Side-chain choices in a minibinder against lumazine synthase

The binder covered a largely helical surface of 6,7-dimethyl-8-ribityllumazine synthase from Actinomycetota. One part of this surface presented nonpolar side chains, another a cluster of arginine and lysine, and strand residues added hydrogen-bonding groups. All structures and effects on binding described here were inferred by computation, not observed in experiments.

Target sequence: MKNRVAVVAASYYKDITNGLIDGVHNTLDSSFDASVYKVDGTWELIYKINQLSLTEEIDKFIAIGVIVKGETDHYEYISNGVVDGLINLTVNNNIYIANCVLNVLNLEQANARISKNKNKGSEAATALNNLFL

Starting binder sequence: GNREKAKALIADLQQQLANASDDPDERRDQAQLLENKHMVEAKRLFPGDKEVLYQALSKILALVFEAIQQ

Predicted starting complex, target first:
Amino acid sequence: MKNRVAVVAASYYKDITNGLIDGVHNTLDSSFDASVYKVDGTWELIYKINQLSLTEEIDKFIAIGVIVKGETDHYEYISNGVVDGLINLTVNNNIYIANCVLNVLNLEQANARISKNKNKGSEAATALNNLFL
Amino acid sequence: GNREKAKALIADLQQQLANASDDPDERRDQAQLLENKHMVEAKRLFPGDKEVLYQALSKILALVFEAIQQ
Repeated sequence: MKNRVAVVAASYYKDITNGLIDGVHNTLDSSFDASVYKVDGTWELIYKINQLSLTEEIDKFIAIGVIVKGETDHYEYISNGVVDGLINLTVNNNIYIANCVLNVLNLEQANARISKNKNKGSEAATALNNLFL
Repeated sequence: GNREKAKALIADLQQQLANASDDPDERRDQAQLLENKHMVEAKRLFPGDKEVLYQALSKILALVFEAIQQ
């Protein structure tokens, strides 16, 4: 298998996270060898992606998370912090991270994005398919 | 050079975001698709130029984040 992918998922919102992971599995081309790594929160995404890129030499990632404005104090600060971390990893570790961290105003918006028609995990998988196939 | 290519990439994103749907939910979906496309292109254009790549990715994500706040 020449195309390893790590799906790193912050699972604080379990049902939404699982729906996004399902979208990845349903859409990612079978030529990829995908492994799922769950972490507790969105801060842990950065640590885990860095760890995997260095220890497993994986260079393709899907970062999954959910940040909800109505439930997250300092929503913009946290959302920007996650984004900065993903950018730094992309540049410094020379990896690709498909961004599936949802920044939503409420859980209804997040649940809409795990539906068959709007699944953001499927979109992230499509981005990998298009870039690397 | 690369700075001019990055400016063009960002200008293209800005134009497409300006034309996005007035419906907040549809605009959010459109913005996410544009984010992924422009991030892929930035990585393709600037893989060895860390400063330009960082600045391009930062601007892409900032513009998309602003678009989805409306």

The 70-residue binder met the target through its second and third helices. Each candidate was made from the current lead, the best design up to that point, and compared with it.

The first candidate carried I68A in helix 3, where the isoleucine only grazed target N103. For binding to the target, the mutation was predicted to be inconsequential. Alanine made no stable contact, and the larger side chain had probably contributed little. The starting design remained the current lead.

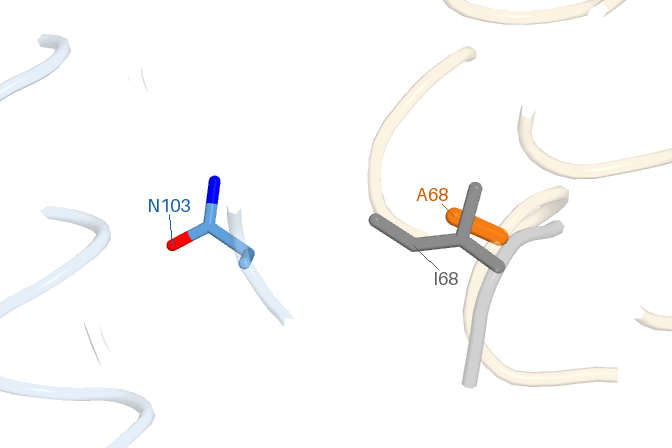
Binder mutation I68A beside target N103, with the old side chain in gray, the new one in orange and the target residue in blue. These views use one predicted model apiece and draw its polar contacts as dashes; a bond that most other predictions lack is treated as absent in the text.

R28Q, in helix 2, replaced an arginine that hydrogen-bonded to the backbone of target N103 and lay against target R113, another positive residue. In the model, R28Q appeared to leave the binder no better or worse at binding. Glutamine preserved the hydrogen bond and removed the like-charge pairing but lost the packing, suggesting that relieving repulsion was not enough.

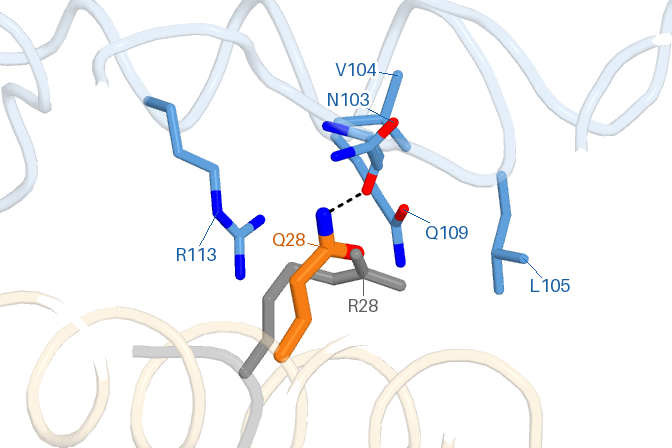
R28Q with target N103, V104, L105, Q109 and R113.

Q32R changed a helix 2 glutamine that rested against target K120. Binding-wise, the variant was predicted to be impaired. The arginine could not be placed reliably, so contacts offered no explanation, although a positive charge beside K120 may have been unfavorable.

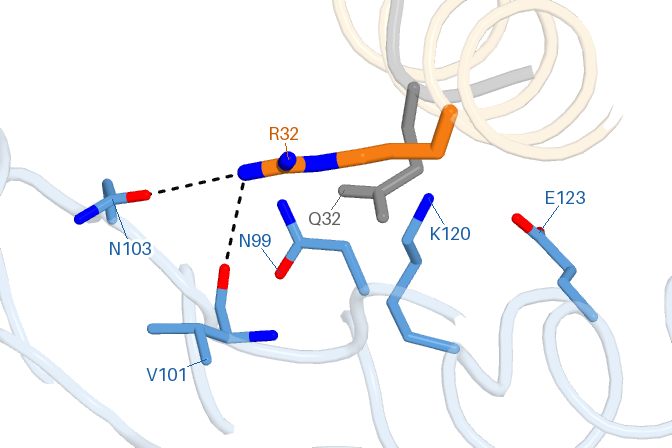
Q32R with target N99, N103, K120 and E123.

R28Y returned to the arginine that touched target R113 and the N103 backbone. For predicted binding, the mutation was highly beneficial. Tyrosine retained the backbone hydrogen bond and packed against target V104, Q109, R113 and K120, while binder K43 gained contact with target L131. Since neutral glutamine had not helped, the broad aromatic ring probably mattered more than the loss of charge. This candidate became the current lead.

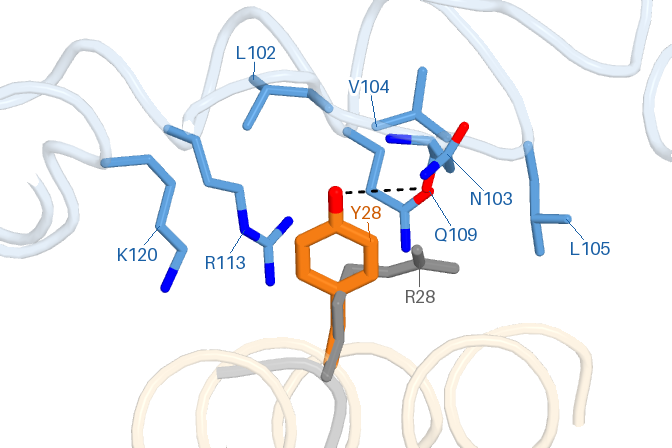
R28Y with target N103, V104, Q109, R113 and K120.

Y54M altered a helix 3 tyrosine that, in the current lead, covered target I87 and V91 and hydrogen-bonded to D84. In the model, it left the binder far worse at binding. Methionine still reached both nonpolar residues but lost the hydrogen bond, and binder V40 and K43 lost contact with target A127 and L131, respectively. The rigid ring and its hydroxyl may have helped seat the whole binder.

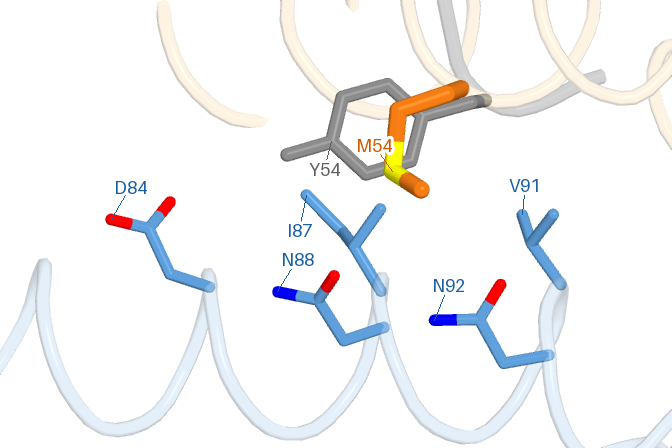
Y54M with target D84, I87 and V91.

L57M replaced a helix 3 leucine nestled against target I87 and T90. The variant's computed binding was severely impaired. Methionine touched the same residues, but binder V40 parted from target A127, and binder K43 from target Y96 and L131. The longer side chain may have shifted how the helices sat on the target.

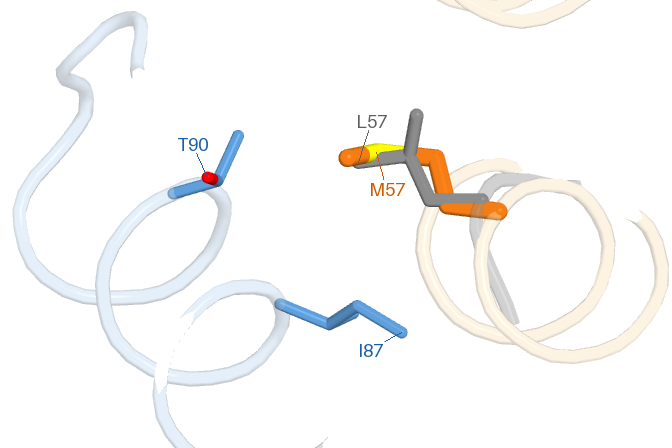
L57M with target I87 and T90.

D25W changed a helix 2 aspartate that formed salt bridges with target R113 and K118, as well as a backbone hydrogen bond to R113. The mutation was predicted to be very harmful to binding. No dependable placement emerged for tryptophan. A bulky, neutral ring cannot form salt bridges, which was a likely part of the cost.

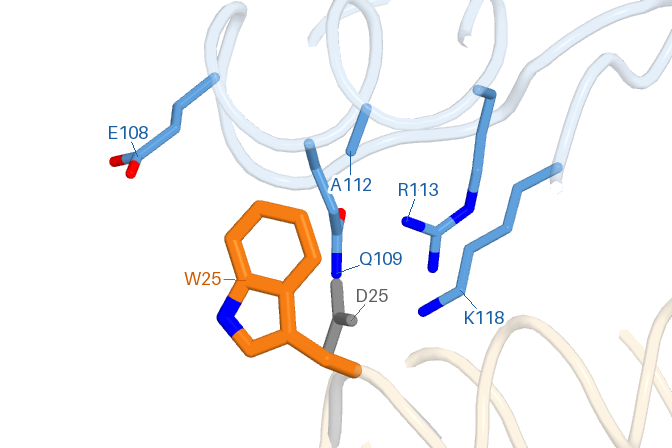
D25W with target Q109, A112, R113 and K118.

L57I exchanged the leucine on target I87 and T90 for its isomer. In the model, this appeared to make the binder much worse at binding. The isoleucine's position was uncertain. Because the two residues are equal in size, shape was the likely issue: isoleucine branches closer to the backbone.

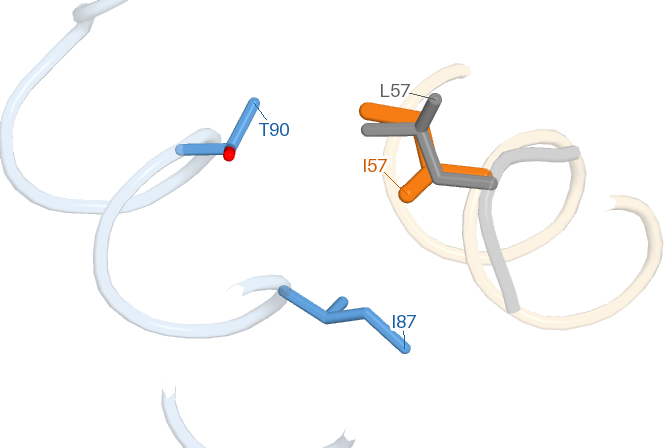
L57I with target I87 and T90.

K43F replaced a helix 2 lysine that hydrogen-bonded to target N94 and leaned on Y96 and L131. For binding to the target, it was computed to be beneficial. Phenylalanine gave up the hydrogen bond and contacted target T90, I95, Y96 and L131. This mostly nonpolar patch probably suited a hydrophobic side chain better than a charged one. The current lead became R28Y+K43F.

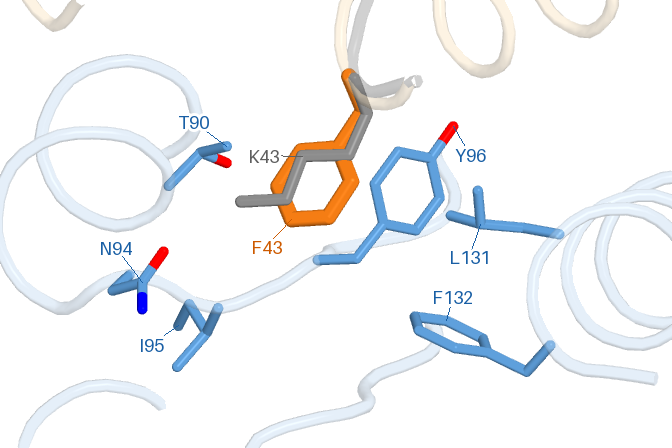
K43F with target T90, N94, I95, Y96 and L131.

F43V put a smaller residue in place of that phenylalanine, which spanned target T90, I95, Y96 and L131. Modelled binding appeared about the same. Valine retained only the Y96 contact, suggesting that nonpolar character mattered more here than the reach of the ring. The current lead kept F43.

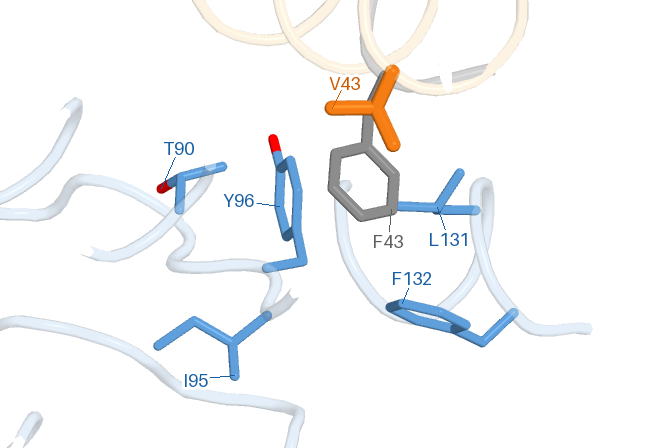
F43V with target T90, I95, Y96 and L131.

L57K introduced a charge where leucine met target I87 and T90. Binding-wise, the variant was predicted to be greatly impaired. The lysine had no well-defined placement. It lacked leucine's shape, and its amino group would probably have been costly to bury beside I87.

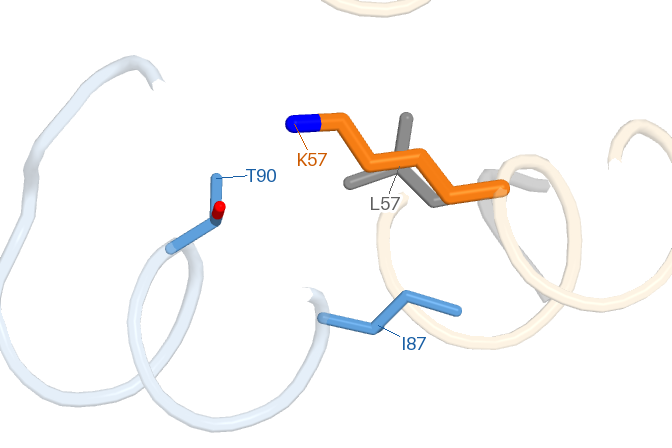
L57K with target I87 and T90.

Q32M revisited the glutamine lying against target K120. For predicted binding, the mutation was inconsequential, and it was not carried forward. Methionine made the same contact. Taken with Q32R, this suggested that the position accepted neutral side chains, polar or not, more readily than a positive one.

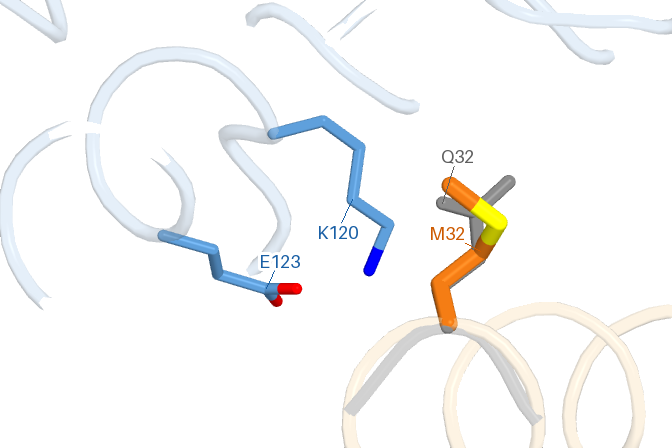
Q32M with target K120 and E123.

N36H changed a helix 2 asparagine that only skimmed target Y96, N99, E123, A124 and A127. In the model, it appeared to leave the binder better at binding the target. Histidine settled against E123, A124 and A127, its ring probably filling space that asparagine had left open over the small alanines. The current lead became R28Y+N36H+K43F.

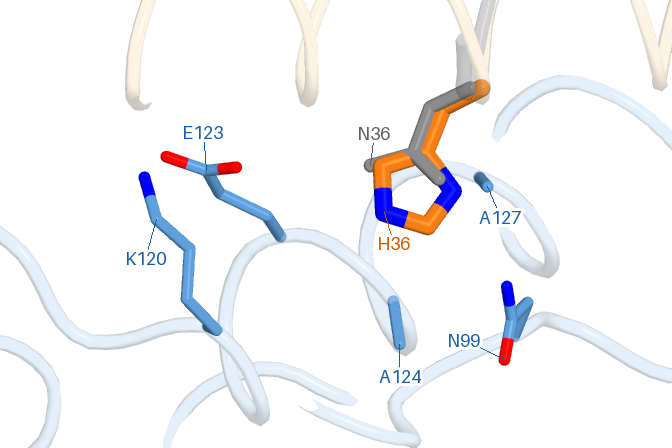
N36H with target N99, E123, A124 and A127.

L57V shortened the side chain that contacted target I87 and T90. The variant was strongly impaired in predicted binding. Valine reached I87 but not T90, while binder Y54 lost its hydrogen bond to target D84 and binder F65 its contact with target E76. Together with methionine, isoleucine and lysine, valine pointed to a need for both the length and the branching of leucine.

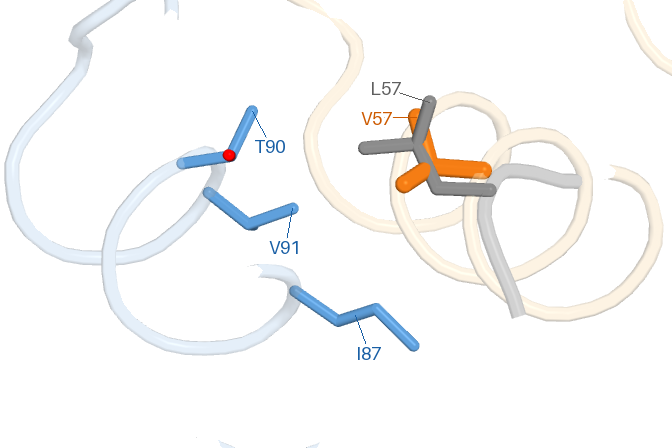
L57V with target I87, T90 and V91.

D29E lengthened a helix 2 aspartate that formed salt bridges with target R113, K118 and K120. For binding to the target, it was computed to be very harmful. Glutamate still paired with R113 and K120, but merely packed against K118 and came close to the negative target E123. Binder Y28 regained a contact with K120, which did not compensate. The extra methylene probably pushed the charge out of its best position.

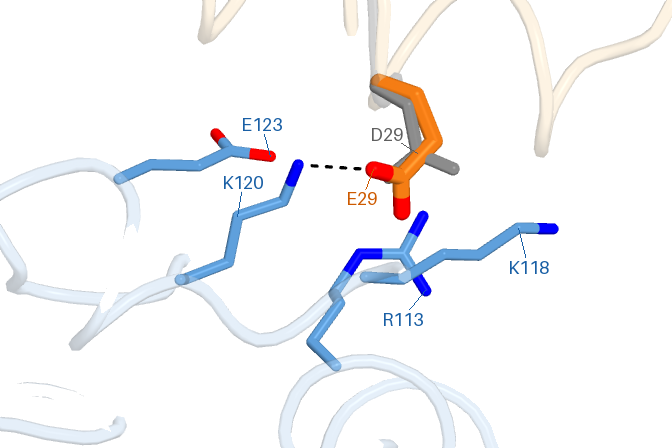
D29E with target R113, K118, K120 and E123.

F65L replaced a helix 3 phenylalanine lying across target Y75, E76, S79 and N103. In the model, the binder appeared no better or worse at binding. Leucine kept only the N103 contact, and binder Y28 gained packing against that same residue. The ring's other contacts may have contributed little, though the current lead retained F65.

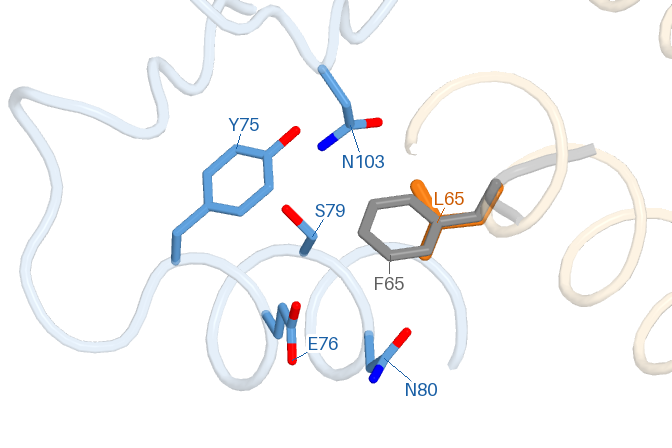
F65L with target Y75, E76, S79 and N103.

L33M altered a helix 2 leucine that rested on target E123. Binding-wise, the variant was predicted to be essentially unchanged, and it was not adopted. Methionine only brushed E123, suggesting that nonpolar packing from this position onto a charged residue was of minor importance.

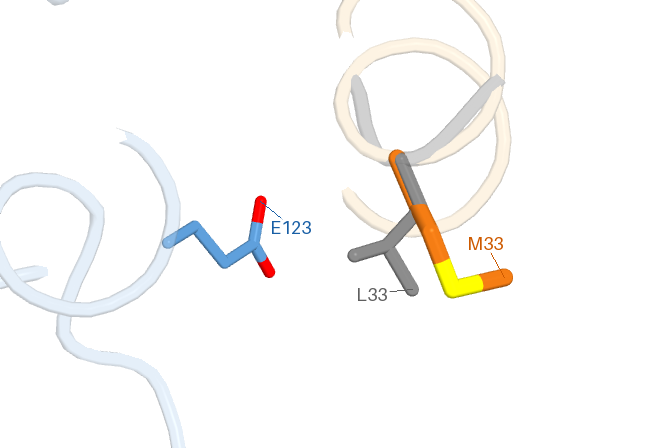
L33M with target E123.

The best design of the series was R28Y+N36H+K43F. It ranked far above the starting design in predicted binding, and its interface was modelled with confidence.

Final binder sequence: GNREKAKALIADLQQQLANASDDPDERYDQAQLLEHKHMVEAFRLFPGDKEVLYQALSKILALVFEAIQQ

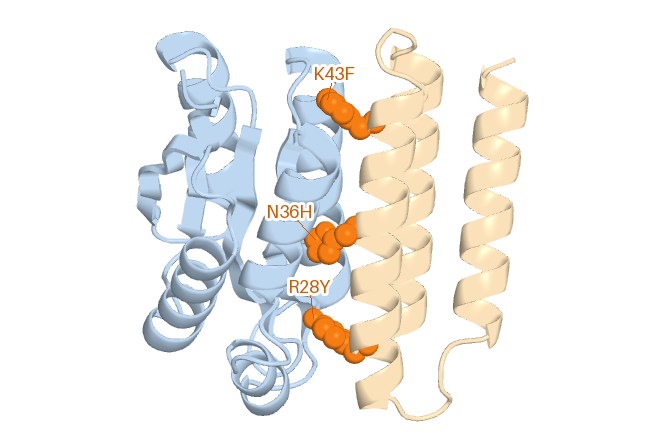
The whole final complex, with the target in pale blue, the binder in pale orange and the side chains of R28Y+N36H+K43F as orange spheres.

On helix 2, the predictions favored aspartates at binder positions 25 and 29, facing the basic cluster of target R113, K118 and K120. They favored tyrosine at 28, combining broad packing with a hydrogen bond to the target N103 backbone, and histidine at 36, over target E123, A124 and A127. Position 43 did best with a nonpolar residue against target Y96, valine serving about as well as phenylalanine. On helix 3, they favored tyrosine at 54, against target D84, I87 and V91, and specifically leucine at 57, against target I87 and T90.

Binder positions 33, 65 and 68 tolerated the nonpolar replacements tried, and 32 accepted methionine. The predictions argued against arginine at 32, tryptophan at 25 and methionine at 54. They also argued against treating similar residues as interchangeable on this target, since D29E and L57I each carried a large computed cost in binding.